Mutations in a nanobody against an SMI1/KNR4 family protein

The target was an SMI1/KNR4 family protein from Gemmataceae: MLVDGLPIPERLLAAVDAGKWPRDPQGITKLNVSAERVRQLAAEESAIYPYPPSLFRTVARIVSGPGEYFYTKFGALDQIVPELTVQIGDFGIGADSTILLDYRLHRLDPRVLRLWWPGDRKPNQWVVMAKDFAAFADGLDL

The starting nanobody, numbered sequentially like the target, was: QVQLVESGGGLVQAEGSLRLSCLVSGDADLSGSVGWYRQAPGKQREFVARINFLGFIFYADSVRGRFTISKDNSKKTLYLQMGSLQPEDTAVYYCRLLYGSSYWGQGTQVTVSS

The predicted pose of the binder on its target:
């Protein structure tokens, strides 16, 4: 499965087949994982809302459409290559911090980034959540 | 100045339905993330449903299949259609908008009698 030419990690597709990652775009629910596991990957967070793969978009696709305002205002676009990032989930409303696969360093084995909101009017930052998808999946017991 | 005003709450019998509305006024619109939370007496406020800035729809497990979130951008109004209501759904329901800042409404009471 490709998203604008970027291959979705096989471990993610296996999680979908195993029923551990959602397939149905009609109402996304949180990942069935403890808050402690989430905090180990993202200390400020307690839940992850994974998107069905049918909803995956590159940031480049998002900023050319209805998501343009979010990334322009909050998405620290100078820290990523929009054509090489795929949005795969978020941490919920009030922390519209998105989770990206980032293919900049490895086109077949992306790392996982999250948007960090430091607050106090400081600029948002993309931080590494996991060095690759396997590490991300292991942390979440996928 | 941004204001959120909920309406449509009330008393309803179990298995009944209600439709909540949230009107957004002021210098904001529904292009951000919008959603519903609820708080029952003695409990923490909990997530119910949301629409993110890409239009993706999310539900709490406890309401998925019974509640439907929607919005009308031209009317700046967020909706929650609640069906198959149970006494456990009794709470004050709050509208939330994330549009640069996080905004909350004042809440509307929903009471489900058995």
């Amino acid at each position: 499965m490709l998203v604008d030419g970027l291959p979705i990690p096989e471990r993610l597709l296996a999680a979908v087949d195993a029923g551990k990652w959602p397939r149905d775009p009609q109402g996304i629910t949180k990942l069935n994982v403890s808050a402690e596991r989430v905090r180990q990957l993202a200390a400020e967070e307690s839940a992850i809302y994974p998107y069905p793969p049918s909803l995956f978009r590159t940031v480049a696709r998002i900023v050319s459409g209805p998501g343009e305002y979010f990334y322009t205002k909050f998405g620290a676009l100078d820290q990523i290559v929009p054509e090489l990032t795929v949005q795969i989930g978020d941490f919920g409303i009030g922390a519209d911090s998105t989770i990206l696969l980032d293919y900049r360093l490895h086109r077949l084995d992306p790392r996982v980034l999250r948007l960090w909101w430091p607050g106090d009017r400081k600029p948002n930052q993309w931080v590494v959540m996991a060095k690759d998808f396997a590490a991300f999946a292991d942390g979440l017991d996928l | 100045q941004v204001q959120l005003v909920e309406s449509g709450g009330g008393l309803v019998q179990a298995e009944g339905s209600l439709r909540l509305s949230c009107l957004v006024s002021g210098d904001a619109d529904l292009s951000g993330s919008v959603g519903w939370y609820r708080q029952a007496p003695g409990k923490q406020r909990e997530f119910v449903a949301r629409i993110n800035f890409l239009g993706f729809i999310f539900y709490a497990d406890s309401v998925r299949g019974r509640f439907t979130i929607s919005k009308d951008n031209s009317k700046k109004t967020l909706y929650l259609q609640m069906g198959s209501l149970q006494p456990e759904d009794t709470a004050v329901y709050y509208c939330r908008l994330l549009y640069g800042s996080s905004y909350w409404g004042q809440g509307t009471q929903v009471t489900v009698s058995s």

All structures and effects on binding here are a prediction model's presumably reasonable guesses, not measurements.

1. L54F, in the nanobody's CDR2, was predicted to be harmful. The leucine had touched only target I62, whereas phenylalanine also reached G67, F70, Y71, Q87 and T98. However, neighbouring binder F53 lost target G67 and Y71 while gaining F74, suggesting that the two rings competed for one surface.

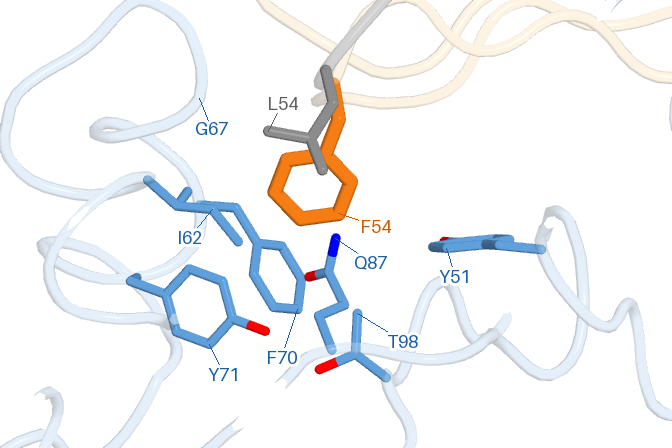
L54F near target I62, F70 and Y71, with the old side chain gray, the new one orange and target residues blue. These views use one predicted model apiece and draw its polar contacts as dashes; some don't hold up in repeat predictions, and the text doesn't count them.

2. With F58L, also in CDR2, the nanobody was far less likely to bind, by the model. The phenylalanine had rested against target I28, Y49 and Y51, and the mutant could not be placed reliably. Leucine probably could not replace a broad, flat ring beside these tyrosines.

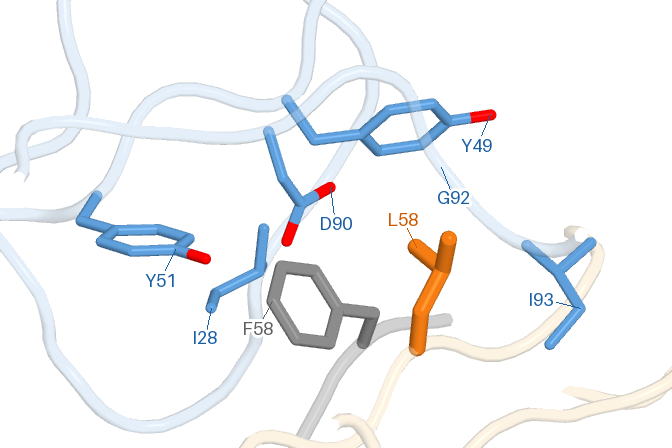
F58L with target I28, Y49 and Y51.

3. The CDR3 mutation L98K was predicted to weaken binding. Leucine had lain against target G94 and D96; lysine only grazed Y69, G94 and A95. It formed no salt bridge with D96, so it apparently gave up nonpolar contact without finding a partner for its charge.

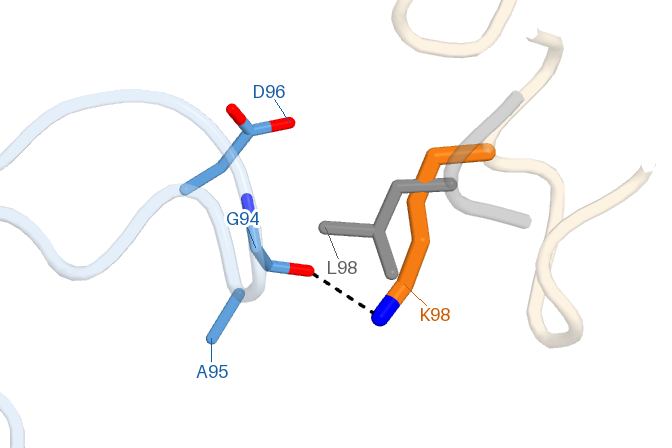
L98K with target G94, A95 and D96.

4. R50Y, in CDR2, was predicted to be very harmful. Arginine had formed a salt bridge with target D90 while lying along G92 and I93. Tyrosine kept the latter contacts but lost the bridge, pointing to the charge pair as arginine's key contribution.

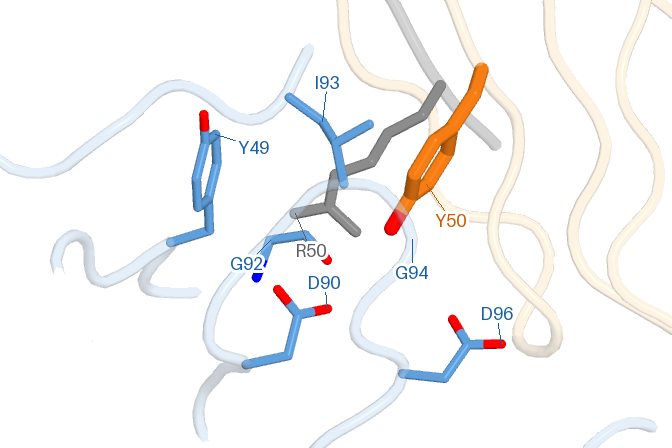
R50Y with target D90, G92 and I93.

5. The R50H mutant was predicted to bind much more weakly than the parent sequence. Histidine, shorter and mostly uncharged, touched target A95 in place of D90, G92 and I93. Binder F47 also left target Y49, and binder Y59 left G27 and I28. As with tyrosine, the missing salt bridge was a likely cause.

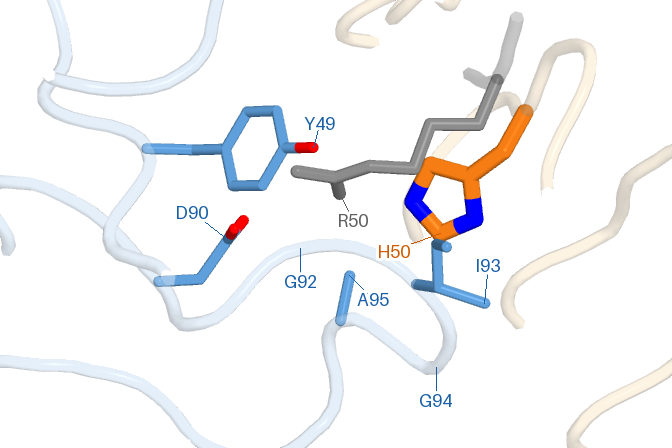
R50H with target D90, G92, I93 and A95.

6. Adding a hydroxyl through F58Y made binding far less likely, by the model. The tyrosine kept target I28 and Y49 and hydrogen-bonded to D90, but lost Y51. Binder F47 and Y59 also lost their contacts, including a backbone hydrogen bond. The site seemed to need phenylalanine's ring with no room for a polar extension.

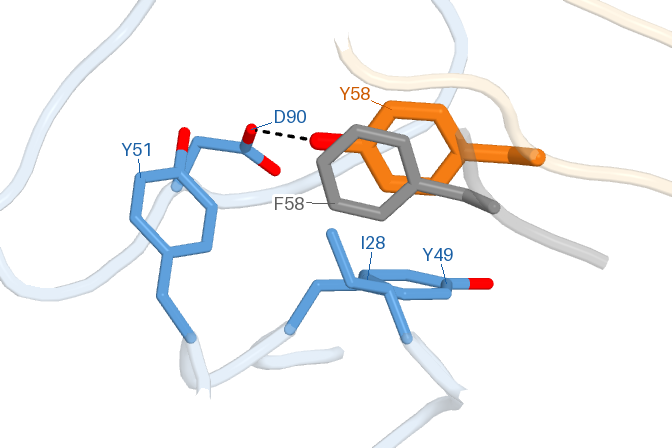
F58Y with target I28, Y49, Y51 and D90.

7. F56L, in CDR2, was predicted to weaken binding greatly. Leucine retained phenylalanine's partners, target Y51 and L55, and added I28. The contacts alone did not explain the result, though an aromatic face may have suited Y51 better.

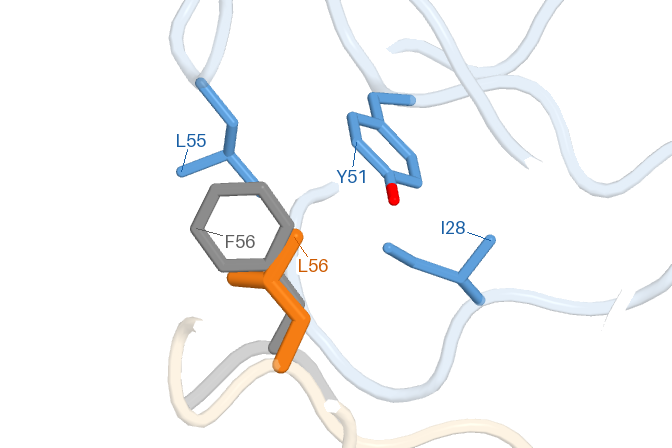
F56L with target I28, Y51 and L55.

8. A large predicted loss of binding followed the CDR2 mutation N52V. Asparagine had hydrogen-bonded to target Y51, and the mutant yielded no dependable arrangement of the complex. Valine's side chain cannot make that bond, and its branching may also have disturbed the loop.

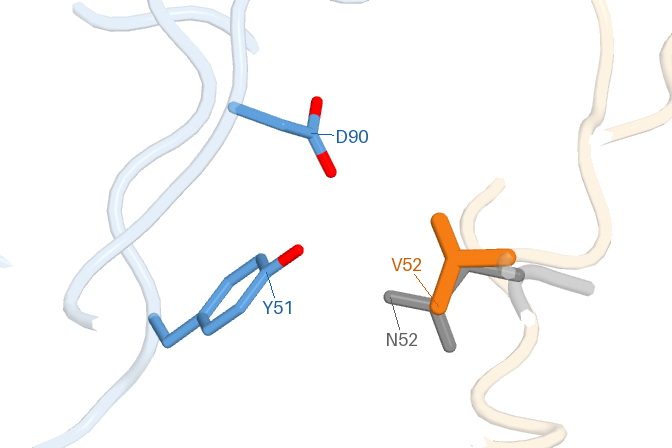
N52V with target Y51 and D90.

9. The F56I mutant was far less likely to bind, by the model. Isoleucine still met target Y51 and L55, and new hydrogen bonds joined binder N52 to target D90 and binder D61 to target T29. As with leucine, these contacts left the loss unexplained, again hinting that the ring itself mattered.

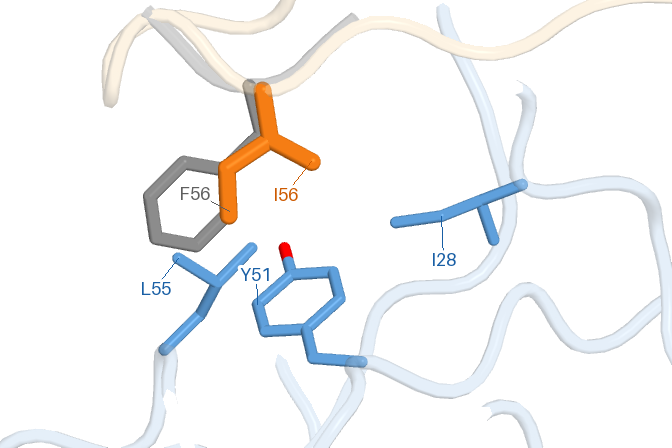
F56I with target I28, Y51 and L55.

10. G32L, in CDR1, was predicted to be helpful. Glycine had made no lasting contact, whereas leucine reached Y69 on a target helix. Covering this aromatic side chain presumably outweighed the contact lost between binder L98 and target D96. The mutant became the parent sequence.

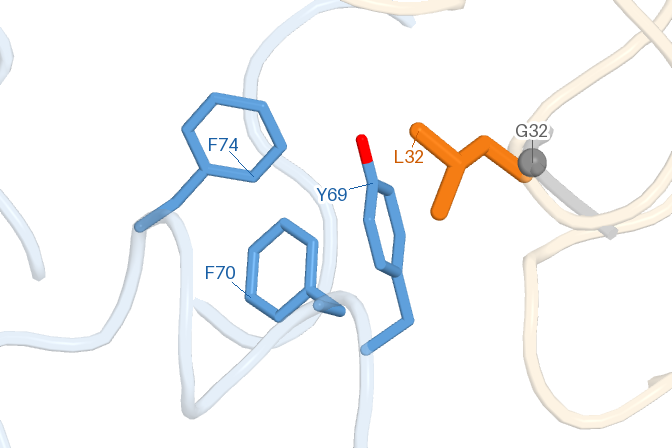
G32L with target Y69, F70 and F74.

11. Y59S, in CDR2, was predicted to do considerable harm. Serine preserved the backbone hydrogen bond to target I28 but lost tyrosine's contact with G27. Glycine leaves its backbone exposed for a flat ring to lie against, something serine was probably too small to exploit.

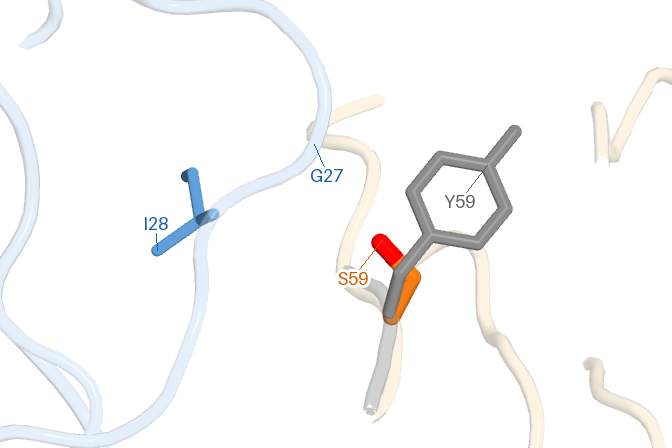
Y59S with target G27 and I28.

12. The L98W mutant was predicted to bind more tightly. In the parent sequence, leucine had touched only target G94. Tryptophan kept that contact and extended to A95, F70, F74 and W117. Its large ring system plausibly filled an aromatic recess that leucine and lysine could not. The mutation was carried forward alongside G32L.

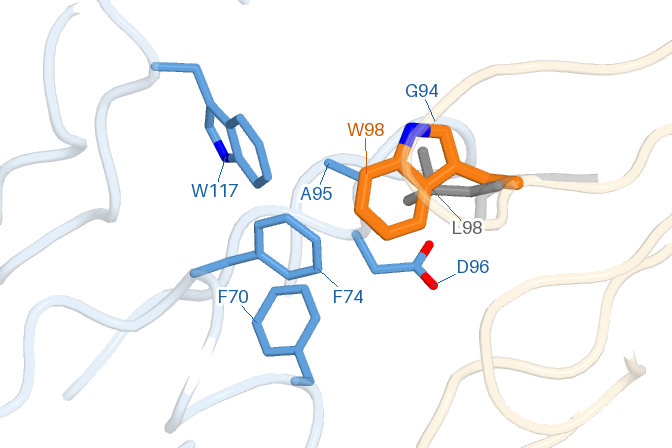
L98W with target F70, F74, G94, A95 and W117.

13. F56Y was predicted to be harmless, but brought no clear gain and was not kept. Phenylalanine had by now been touching target I28 as well as Y51 and L55. Tyrosine lost I28, kept the other two and hydrogen-bonded to the L55 backbone. This tolerance supported a preference for an aromatic ring here.

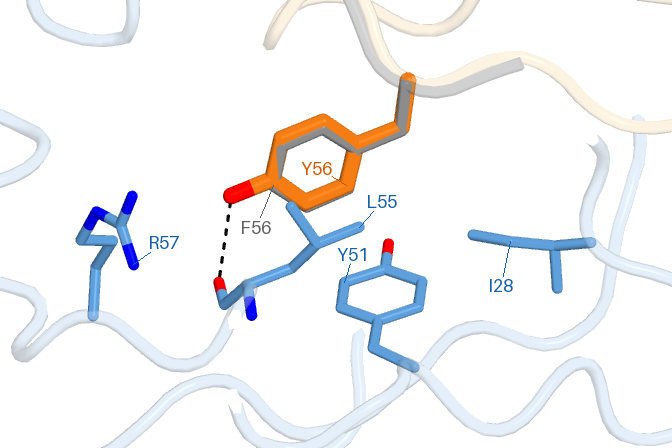
F56Y with target I28, Y51 and L55.

14. With F53H, in CDR2, predicted binding became much weaker. Phenylalanine had nestled among target G67, F70, Y71, D96 and T98. Histidine kept F70 and D96 and hydrogen-bonded to Q87 and D96, but lost the rest. Binder N52 and Y99 gained hydrogen bonds, while binder F56 and I57 lost target I28 and binder Y59 lost G27. Polar bonds apparently could not make up for the lost nonpolar fit.

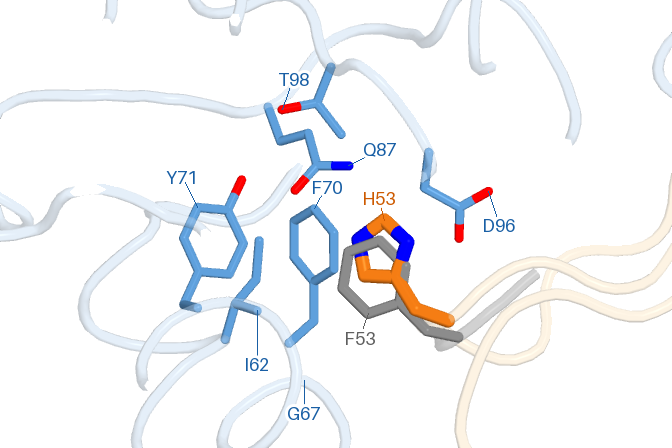
F53H with target G67, F70, Y71, Q87, D96 and T98.

15. F56V left the nanobody less likely to bind, by the model. Valine touched target I28 and L55 but not Y51. Binder Y37 also lost target I93, although binder N52, D61 and R96 gained contacts. Like leucine and isoleucine, valine seemed an inadequate substitute for a ring.

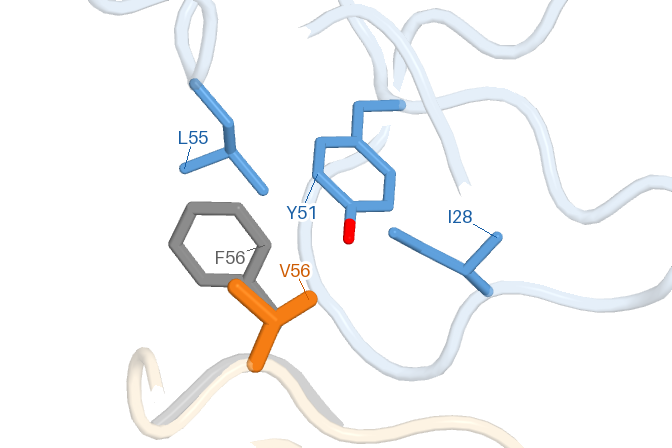
F56V with target I28, Y51 and L55.

The best design combined G32L and L98W. It had a confidently modelled interface and was predicted to bind far more tightly than the starting nanobody: QVQLVESGGGLVQAEGSLRLSCLVSGDADLSLSVGWYRQAPGKQREFVARINFLGFIFYADSVRGRFTISKDNSKKTLYLQMGSLQPEDTAVYYCRLWYGSSYWGQGTQVTVSS

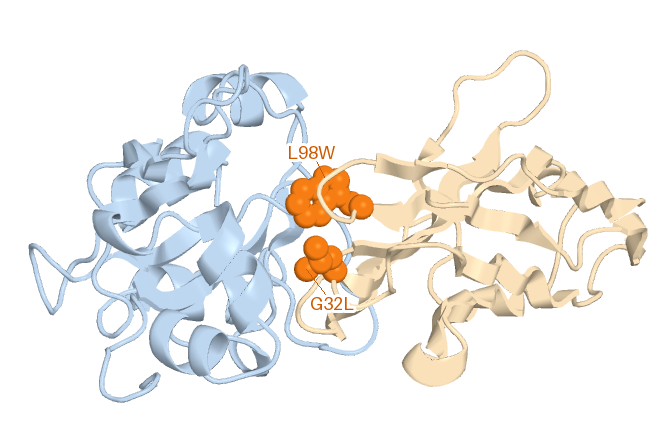
The final complex, with the target pale blue, the nanobody pale orange and the G32L and L98W side chains as orange spheres.

Against this target, the predictions favored a CDR2 rich in aromatic side chains: phenylalanine at binder position 53 against target F70 and Y71, phenylalanine or tyrosine at 56 against Y51 and L55, phenylalanine at 58 against I28, Y49 and Y51, and tyrosine at 59 against G27. Among these, they favored two polar anchors, binder R50 paired with target D90 and binder N52 hydrogen-bonded to target Y51. The predicted gains came from extending nonpolar contact in the other loops, with leucine at binder position 32 against target Y69 and F70, and tryptophan at 98 among F70, F74 and W117.

The predictions disfavored replacing either anchor, exchanging the CDR2 rings for aliphatic or more polar side chains (tyrosine at 56 excepted), crowding binder F53 with a ring at 54, and placing lysine at 98. Extra contacts or hydrogen bonds did not by themselves improve predicted binding, particularly when established contacts were displaced.